# Designing a minibinder against Lutibacter SecB

The target is the preprotein translocase subunit SecB from Lutibacter.

Target sequence: MKITKSPLVQTDFFVLNCNYNFIEPTEESTNITETFSNYKIDFDFAHKLQDNGQIYIFVKVEINNIKNALPGYKMFIEGVSIFEINEAKIVAQKQKDDLINISGLSIAINNLRSYIDNITMYNPLGKYTLPVIDLGALYKEKNKKIKKNKSIN

Starting binder sequence: QDYDFRFSKRSMRNFLLRLALRFARKFGINLTDSDISELLRLLLRDDDDDEERKEDLRRFFSSFHPFDDDMQDGFNDFFSDYRSFRRFFRQQ

Folding the sequences together gives this model.
């Protein structure tokens, strides 16, 4: 099957801050898969469009980063994914918006997922993989947060 | 575009420093640890005087390399980005 390259081009990905802690299990028979599935995940993001056309997508994730953390991995990670759009291939503003808001964010989350795989795969309980994130639900939660902050101000 | 997003101070620092180091690398400028500490102080100064901050940063870099037209253009691009992102992050 022949492919067509997207107008959305990723030019970079950086991790800006990473805090990792291993919490030793106290039980010999800890079910690792079940424990990983119970990790609380807190995710946030922001877009910034620069005047030169570059698109920055900032991401932040906390995994099991709570006071009474579960055994295994406790992580806090902040990063940025940087994109450009080949404007010559854009036919509508909605197409450009979808490339940034859906494809760009999806790629930024995948960059973070790959990073987390890498930092955990050589660690005592093995690889932890960030679950698939429901983008629609994520945007709904983001919109609630923005509306609440504007009401306070 | 999103005013409720909050990065840690460390991530803001690291991002702004990376912008400045990318500019420095383009012109072959090598910074010692003490140079990086001074650069961070200039980048993170808590005031709104963009003109003074721009001049102090320009002066900092000019001590390592003559400012020809190419370097001045690169510095202007760097400072424009730096100012835009600093404003974006100061919402935290």
């Amino acid at each position: 099957m022949k492919i067509t390259k997207s107008p959305l081009v990723q030019t970079d990905f950086f991790v800006l801050n990473c805090n990792y802690n291993f919490i030793e299990p106290t039980e010999e028979s800890t079910n690792i898969t079940e424990t990983f599935s119970n990790y609380k995940i807190d995710f946030d993001f922001a877009h910034k469009l620069q005047d030169n056309g570059q698109i920055y997508i900032f991401v932040k994730v906390e995994i099991n980063n709570i006071k009474n953390a579960l055994p295994g991995y406790k992580m806090f990670i902040e990063g940025v994914s940087i994109f450009e759009i080949n404007e010559a291939k854009i036919v509508a503003q909605k197409q450009k918006d979808d490339l940034i808001n859906i494809s760009g964010l999806s790629i930024a989350i995948n960059n973070l997922r790959s990073y987390i795989d890498n930092i955990t795969m050589y660690n005592p309980l093995g690889k932890y993989t960030l679950p698939v994130i429901d983008l629609g639900a994520l945007y709904k939660e983001k919109n609630k947060k923005i509306k609440k902050n504007k009401s306070i101000n | 575009q999103d005013y409720d997003f909050r990065f840690s101070k460390r991530s803001m620092r690291n991002f702004l420093l990376r912008l400045a180091l990318r500019f420095a690398r383009k012109f072959g400028i090598n910074l010692t640890d003490s140079d990086i500490s001074e650069l961070l102080r200039l980048l993170l100064r808590d005031d709104d005087d963009d003109e003074e901050r721009k001049e102090d940063l320009r002066r900092f870099f000019s001590s390592f390399h003559p400012f020809d037209d190419d370097m001045q253009d690169g510095f202007n691009d760097f400072f424009s980005d730096y100012r835009s992102f600093r404003r974006f992050f100061r919402q935290q």

All structures and outcomes here are computed rather than measured, with each effect judged by comparing predicted interfaces.

## Round 1

The binder receives p.Asp4Gly, p.Ser8Thr and p.Ser11Ala, and predicted affinity rises. Removing loop residue Asp4 sacrifices a salt bridge to target Lys142 but may relieve repulsion from target Asp44. Binder Thr8 keeps its hydrogen bonds to target Glu78 and trades one to target Asn17 for packing against target Phe76. In helix 1, Ala11 still touches target Glu78, without serine's hydrogen bond. This design becomes the incumbent, the best so far and the base for further changes.

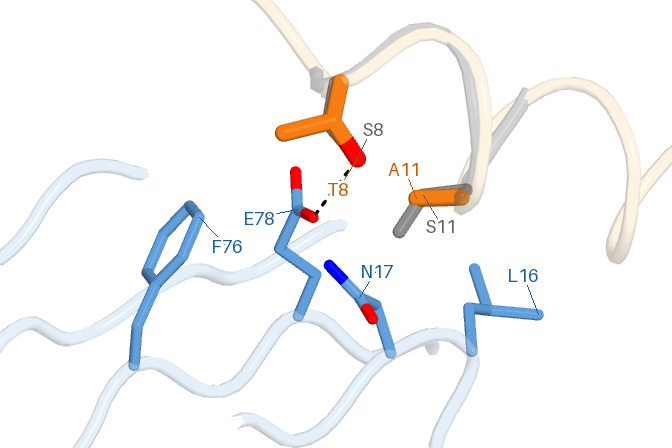
Changes p.Ser8Thr and p.Ser11Ala near target Asn17, Phe76 and Glu78, with old side chains gray, new ones orange and target residues blue. These views use one predicted model apiece and draw its polar contacts as dashes; the discussion ignores those that don't recur across predictions.

## Round 2

With p.Arg10Ala, p.Phe15Ile, p.Ser84Lys and p.Phe85Trp, predicted affinity falls sharply. No reliable pose emerges, so only the old contacts offer clues. Binder Phe15 in helix 1 and Phe85 in helix 4 both rest on target Tyr56 and Phe58, and reshaping both may spoil that fit. The incumbent stays.

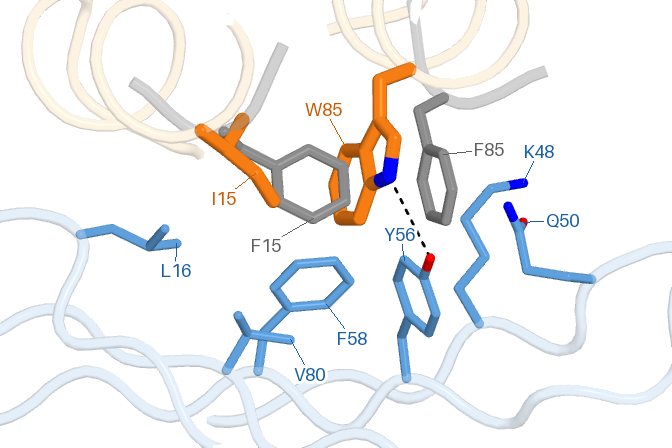
Changes p.Phe85Trp and p.Phe15Ile around target Leu16, Tyr56 and Phe58.

## Round 3

Combining p.Arg10Ile, p.Phe15Glu, p.Arg22Phe and p.Phe85Trp makes predicted affinity fall steeply. The binder cannot be placed with confidence. In the incumbent's arrangement, its Glu15 would bring a charge against nonpolar target Leu16, Phe58 and Val80, probably at a high cost.

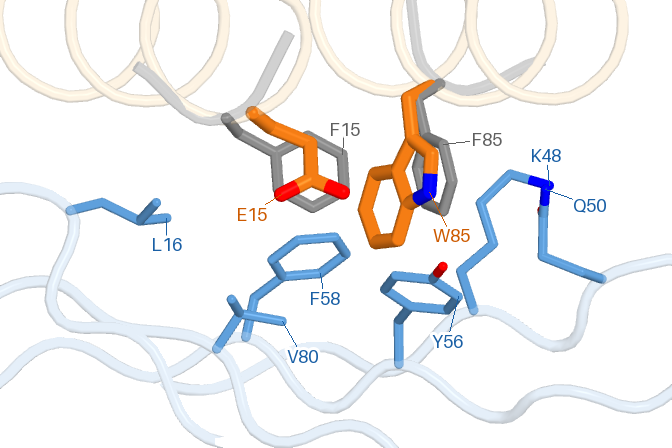
Changes p.Phe85Trp and p.Phe15Glu, overlaid on the incumbent's pose, with target Tyr56, Phe58 and Val80.

## Round 4

The changes p.Phe5Trp, p.Phe7Trp, p.Ala11Ile and p.Phe88Tyr bring a large fall in predicted affinity. In the incumbent, all three phenylalanines touch target Phe58, while Ala11 meets target Glu78. Every replacement is larger, which suggests crowding, though the new pose is too uncertain to show it.

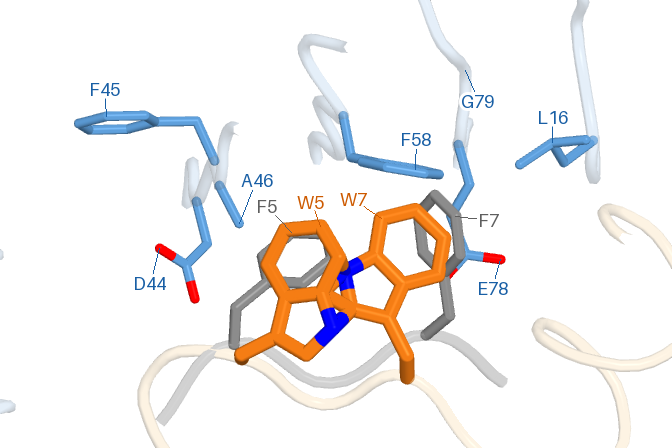
Changes p.Phe5Trp and p.Phe7Trp beside target Leu16, Phe45 and Phe58.

## Round 5

After p.Arg18Gln, p.Asp33Glu, p.Asp77Asn and p.Phe88Trp, predicted affinity rises. In helix 4, Trp88 keeps the contacts with target Lys48 and Phe58, perhaps covering them better with its broader ring. Binder Gln18 still lies against target Phe14, binder Asn77 grazes target Asn52, and Glu33 in helix 2 has no lasting contact.

Elsewhere, binder Leu19, Arg22 and Asp81 gain contacts with target Tyr56, Asp12 and Asn52, respectively. No single change can be credited, and all four carry forward.

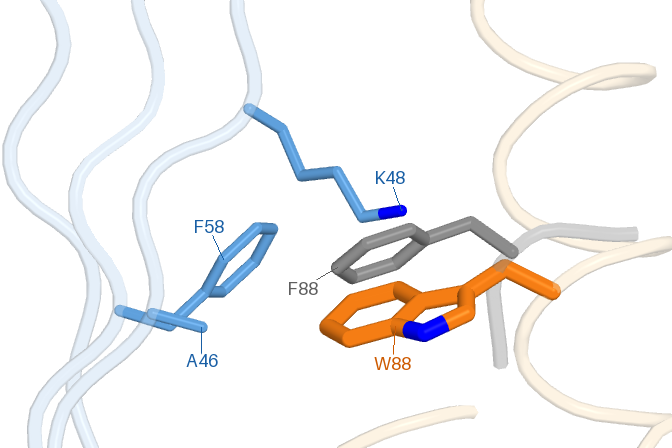
Change p.Phe88Trp with target Ala46, Lys48 and Phe58.

## Round 6

Next come p.Phe5Leu, p.Gln18Ile, p.Asp81Glu and p.Phe85His, and predicted affinity falls. Binder Leu5 and Ile18 keep their predecessors' partners. Binder Asp81 hydrogen-bonds to target Gln50, Asn52 and Tyr56, whereas the longer glutamate retains only the bond to Tyr56. Binder His85 also loses target Lys48, so a looser hold by helix 4 is a plausible cause.

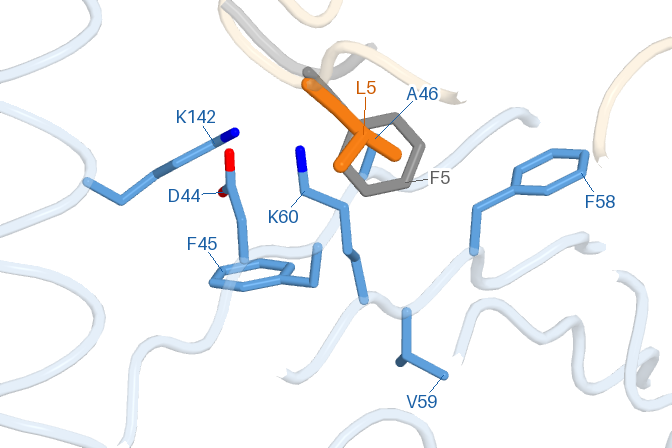
Change p.Phe5Leu among target Asp44, Phe45, Ala46, Phe58 and Lys60.

## Round 7

This round tries p.Tyr3Phe, p.Phe5Gly, p.Leu19Lys and p.Asp81Tyr. Predicted affinity falls a long way. The binder's Phe5 ring spans target Asp44, Phe45, Ala46, Phe58 and Lys60, and glycine, lacking a side chain, only brushes the first. Binder Lys19 scarcely reaches target Tyr56, binder Tyr81 bonds only to target Asn52, and binder Phe3 loses steady contact. Any of these losses could contribute.

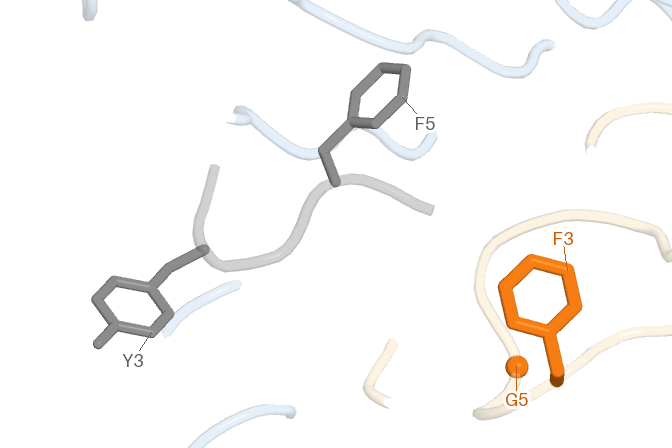
Changes p.Phe5Gly and p.Tyr3Phe, with the old binder overlaid on the new pose and no target residue near enough to draw.

## Round 8

On making p.Asp2Asn, p.Ala11Tyr and p.Asn77His, predicted affinity falls heavily. Binder Tyr11 reaches target Leu16 and Phe58 and hydrogen-bonds to the backbone of target Val59 and Gly79. However, binder Phe7 loses target Leu16 and Glu78, and binder Thr8 loses target Phe76. The bulky ring appears to win its contacts at the neighbouring loop's expense.

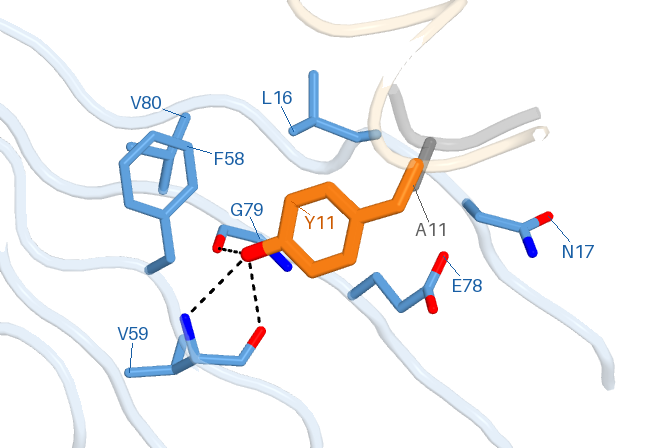
Change p.Ala11Tyr near target Leu16, Phe58, Val59, Glu78 and Gly79.

## Round 9

The set p.Tyr3His, p.Arg6Asp, p.Asn14Gly and p.Asn77Ser gives a fall in predicted affinity. Binder Asp6 preserves the hydrogen bond to target Lys60, which uses the binder's backbone. In helix 1, Gly14 gives up asparagine's bond to the backbone of target Leu16 and may also make the helix less stable. Binder His3 keeps only glancing contacts, and Ser77 has no steady ones.

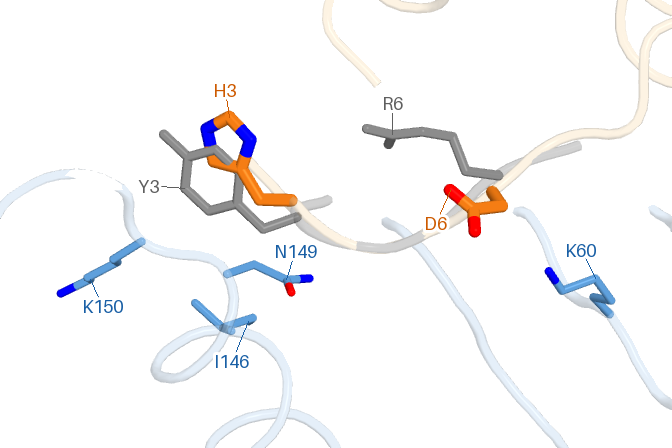
Changes p.Tyr3His and p.Arg6Asp with target Lys60, Ile146 and Lys150.

## Round 10

With p.Tyr3Gly, p.Phe7Met, p.Arg22Lys and p.Ser80Ile, predicted affinity rises. In helix 1, Lys22 keeps the salt bridge to target Asp12, packs against it, and exchanges hydrogen bonds to target Gln54 and Tyr56 for one to target Thr11. Binder Gly3 loses tyrosine's packing, but binder Asp2 takes over the backbone bond to target Lys142, and binder Thr8 gains a bond to target Asn17.

Binder Met7 touches only target Phe58, and binder Ile80 has no steady partner. A more flexible loop may settle better, although the contacts do not fully explain the gain. All four changes enter the incumbent.

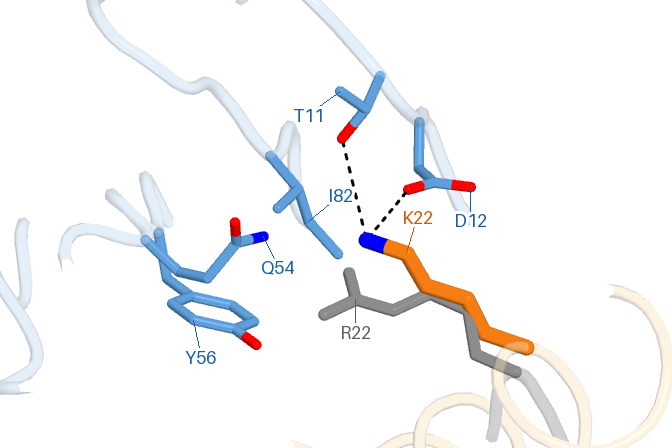
Change p.Arg22Lys with target Thr11, Asp12, Gln54 and Tyr56.

## Round 11

Introducing p.Leu43Gln, p.Asp81Asn and p.Ser84Asp makes predicted affinity fall sharply. Binder Asp84 forms a salt bridge with target Lys48, yet binder Asn81 loses the entire network with target Gln50, Asn52 and Tyr56. Asparagine matches aspartate in size, so that network may need the carboxylate. Position 43 in helix 2 has no steady target contact before or after.

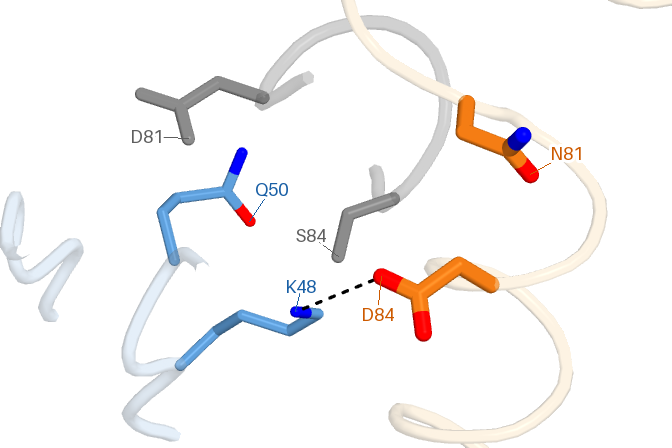
Changes p.Asp81Asn and p.Ser84Asp near target Lys48 and Gln50, with the old binder overlaid on the new pose.

## Round 12

Here the changes are p.Phe5Met, p.Phe15Lys and p.Phe85Leu, and the fall in predicted affinity is large. Three binder rings that surround target Phe58 disappear together, one giving way to a charge. Lost aromatic packing is a reasonable guess, but there is no dependable pose to inspect.

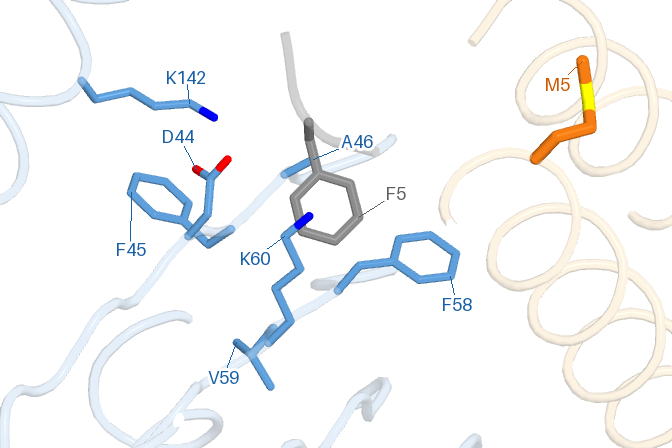
Change p.Phe5Met, superimposed on the incumbent's pose, with target Phe45, Phe58 and Lys60.

## Round 13

Under p.Phe5Trp, p.Phe15Asp, p.Asn77Asp and p.Phe85Tyr, predicted affinity falls far below the incumbent's. The binder's placement is again unresolved. Its positions 5 and 85 stay aromatic, but Asp15 would face the hydrophobic patch around target Leu16 and Val80, a likely mismatch.

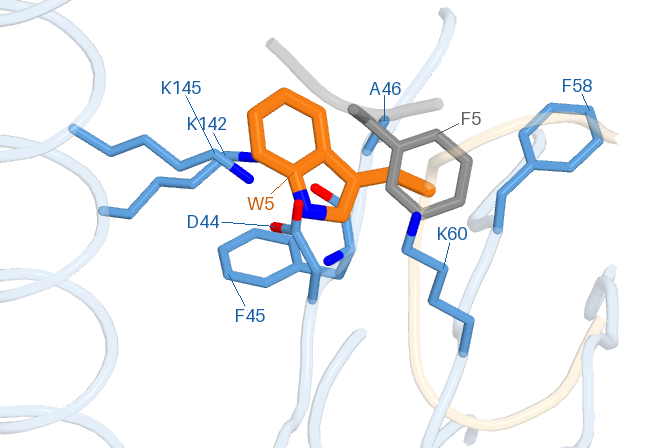
Change p.Phe5Trp, superimposed on the incumbent's pose, with target Asp44, Phe58 and Lys142.

## Round 14

The binder takes p.Thr8His, p.Arg25Ile, p.Asn77Leu and p.Phe85Gln; predicted affinity falls steeply. Binder Gln85 hydrogen-bonds to target Gln50 and still meets target Tyr56, but no longer covers target Lys48 or Phe58. Binder His8 retains only its backbone bond to target Glu78, and binder Leu77 lets go of target Asn52. The new polar bond seems a poor exchange for these losses.

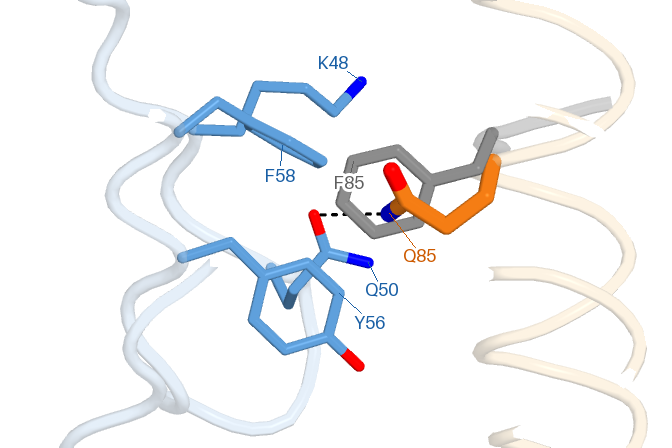
Change p.Phe85Gln beside target Lys48, Gln50, Tyr56 and Phe58.

## Round 15

Together, p.Gly3Tyr, p.Phe5Leu, p.Asn77Gln and p.Phe85Lys produce a large fall in predicted affinity. Binder Leu5 and Lys85 keep most of the old partners, though aliphatic chains may cover them less well than flat rings. Lys85 also brings positive charge near target Lys48. The binder's restored Tyr3 finds no stable contact, and its Asp81 loses the bond to target Asn52.

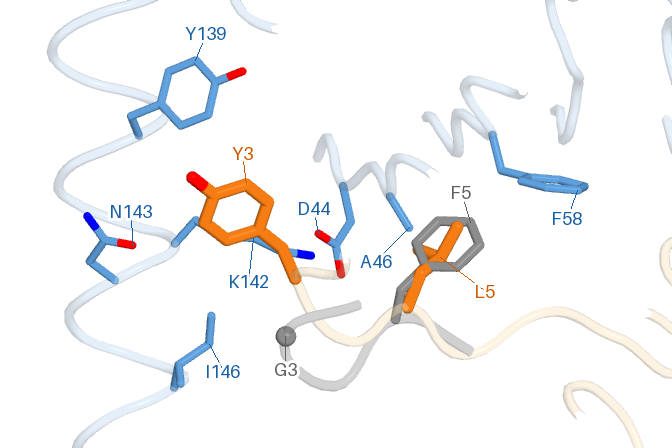
Changes p.Phe5Leu and p.Gly3Tyr with target Ala46, Phe58, Lys142 and Ile146.

## Round 16

After p.Arg6Ile, p.Asn14Met, p.Phe15Trp and p.Arg25Lys, predicted affinity falls greatly. Binder Trp15 extends its packing to target Phe14 and Ile82, but binder Met14 cannot keep the bond to the backbone of target Leu16. Further along helix 1, Leu19 loses target Tyr56 and Lys22 loses target Asp12, suggesting that the larger ring shifts the helix.

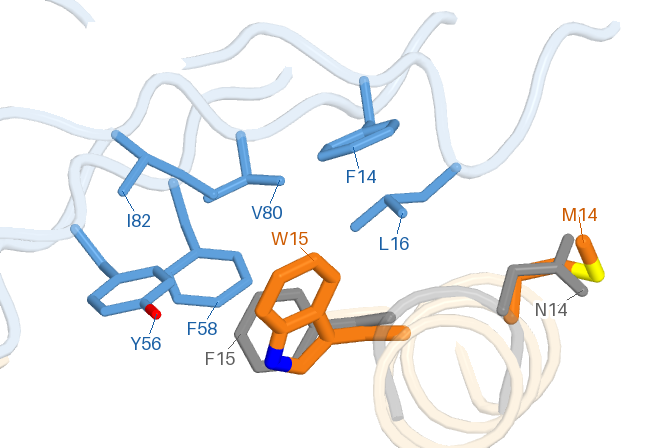
Changes p.Phe15Trp and p.Asn14Met among target Phe14, Leu16, Tyr56 and Ile82.

## Round 17

With p.Ala11Val, p.Arg25Glu, p.Asn77His and p.Asp81Ser, predicted affinity falls sharply. Binder Ser81 seems too short to sustain the bonds to target Gln50, Asn52 and Tyr56, and binder His77 also loses target Asn52. Binder Val11 gains target Leu16, while nearby binder Thr8 loses target Asn17 and Phe76, possibly through crowding.

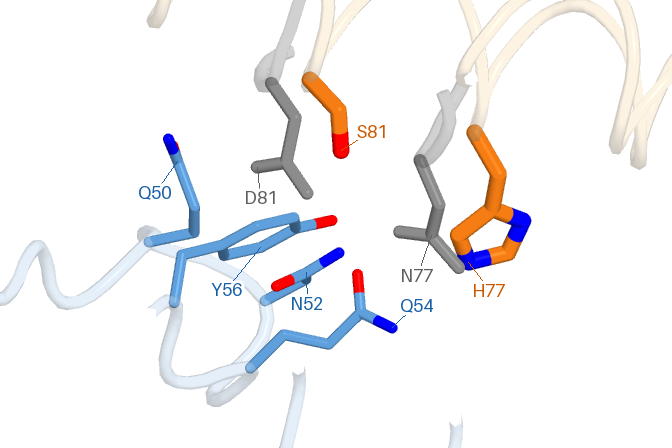
Changes p.Asp81Ser and p.Asn77His near target Gln50, Asn52, Gln54 and Tyr56.

## What this target wants from a binder

The best design comes from round 10 and carries the changes of rounds 1, 5 and 10. Its modelled interface is confident, and its predicted affinity is far above the starting binder's.

Final binder sequence: QDGGFRMTKRAMRNFLLQLALKFARKFGINLTESDISELLRLLLRDDDDDEERKEDLRRFFSSFHPFDDDMQDGFNNFFIDYRSFRRWFRQQ

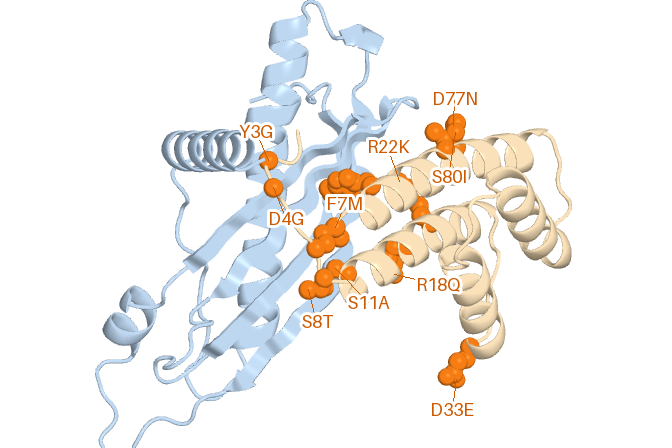
The final complex, with the target pale blue, the binder pale orange and side chains that differ from the start as orange spheres.

Because changes always come in groups, preferences at single positions are inferences. The predictions favor phenylalanine at binder positions 5, 15 and 85, packed on the target's strands around Phe58, with binder Met7 and Trp88 completing the cluster and binder Leu19 against target Tyr56.

Around this core, they favor well-matched polar groups on the binder: Asp81 for target Gln50, Asn52 and Tyr56; Asn77 beside target Asn52; Thr8 for target Asn17 and Glu78; Asn14 for the backbone of target Leu16; and Lys22 for target Asp12. Alanine suits binder position 11, and glycine is accepted at positions 3 and 4.

The predictions disfavor designs that put a charge at binder position 15, add bulk at 11, replace Asp81, or shrink or enlarge the three core phenylalanines, even when the new side chain makes extra contacts.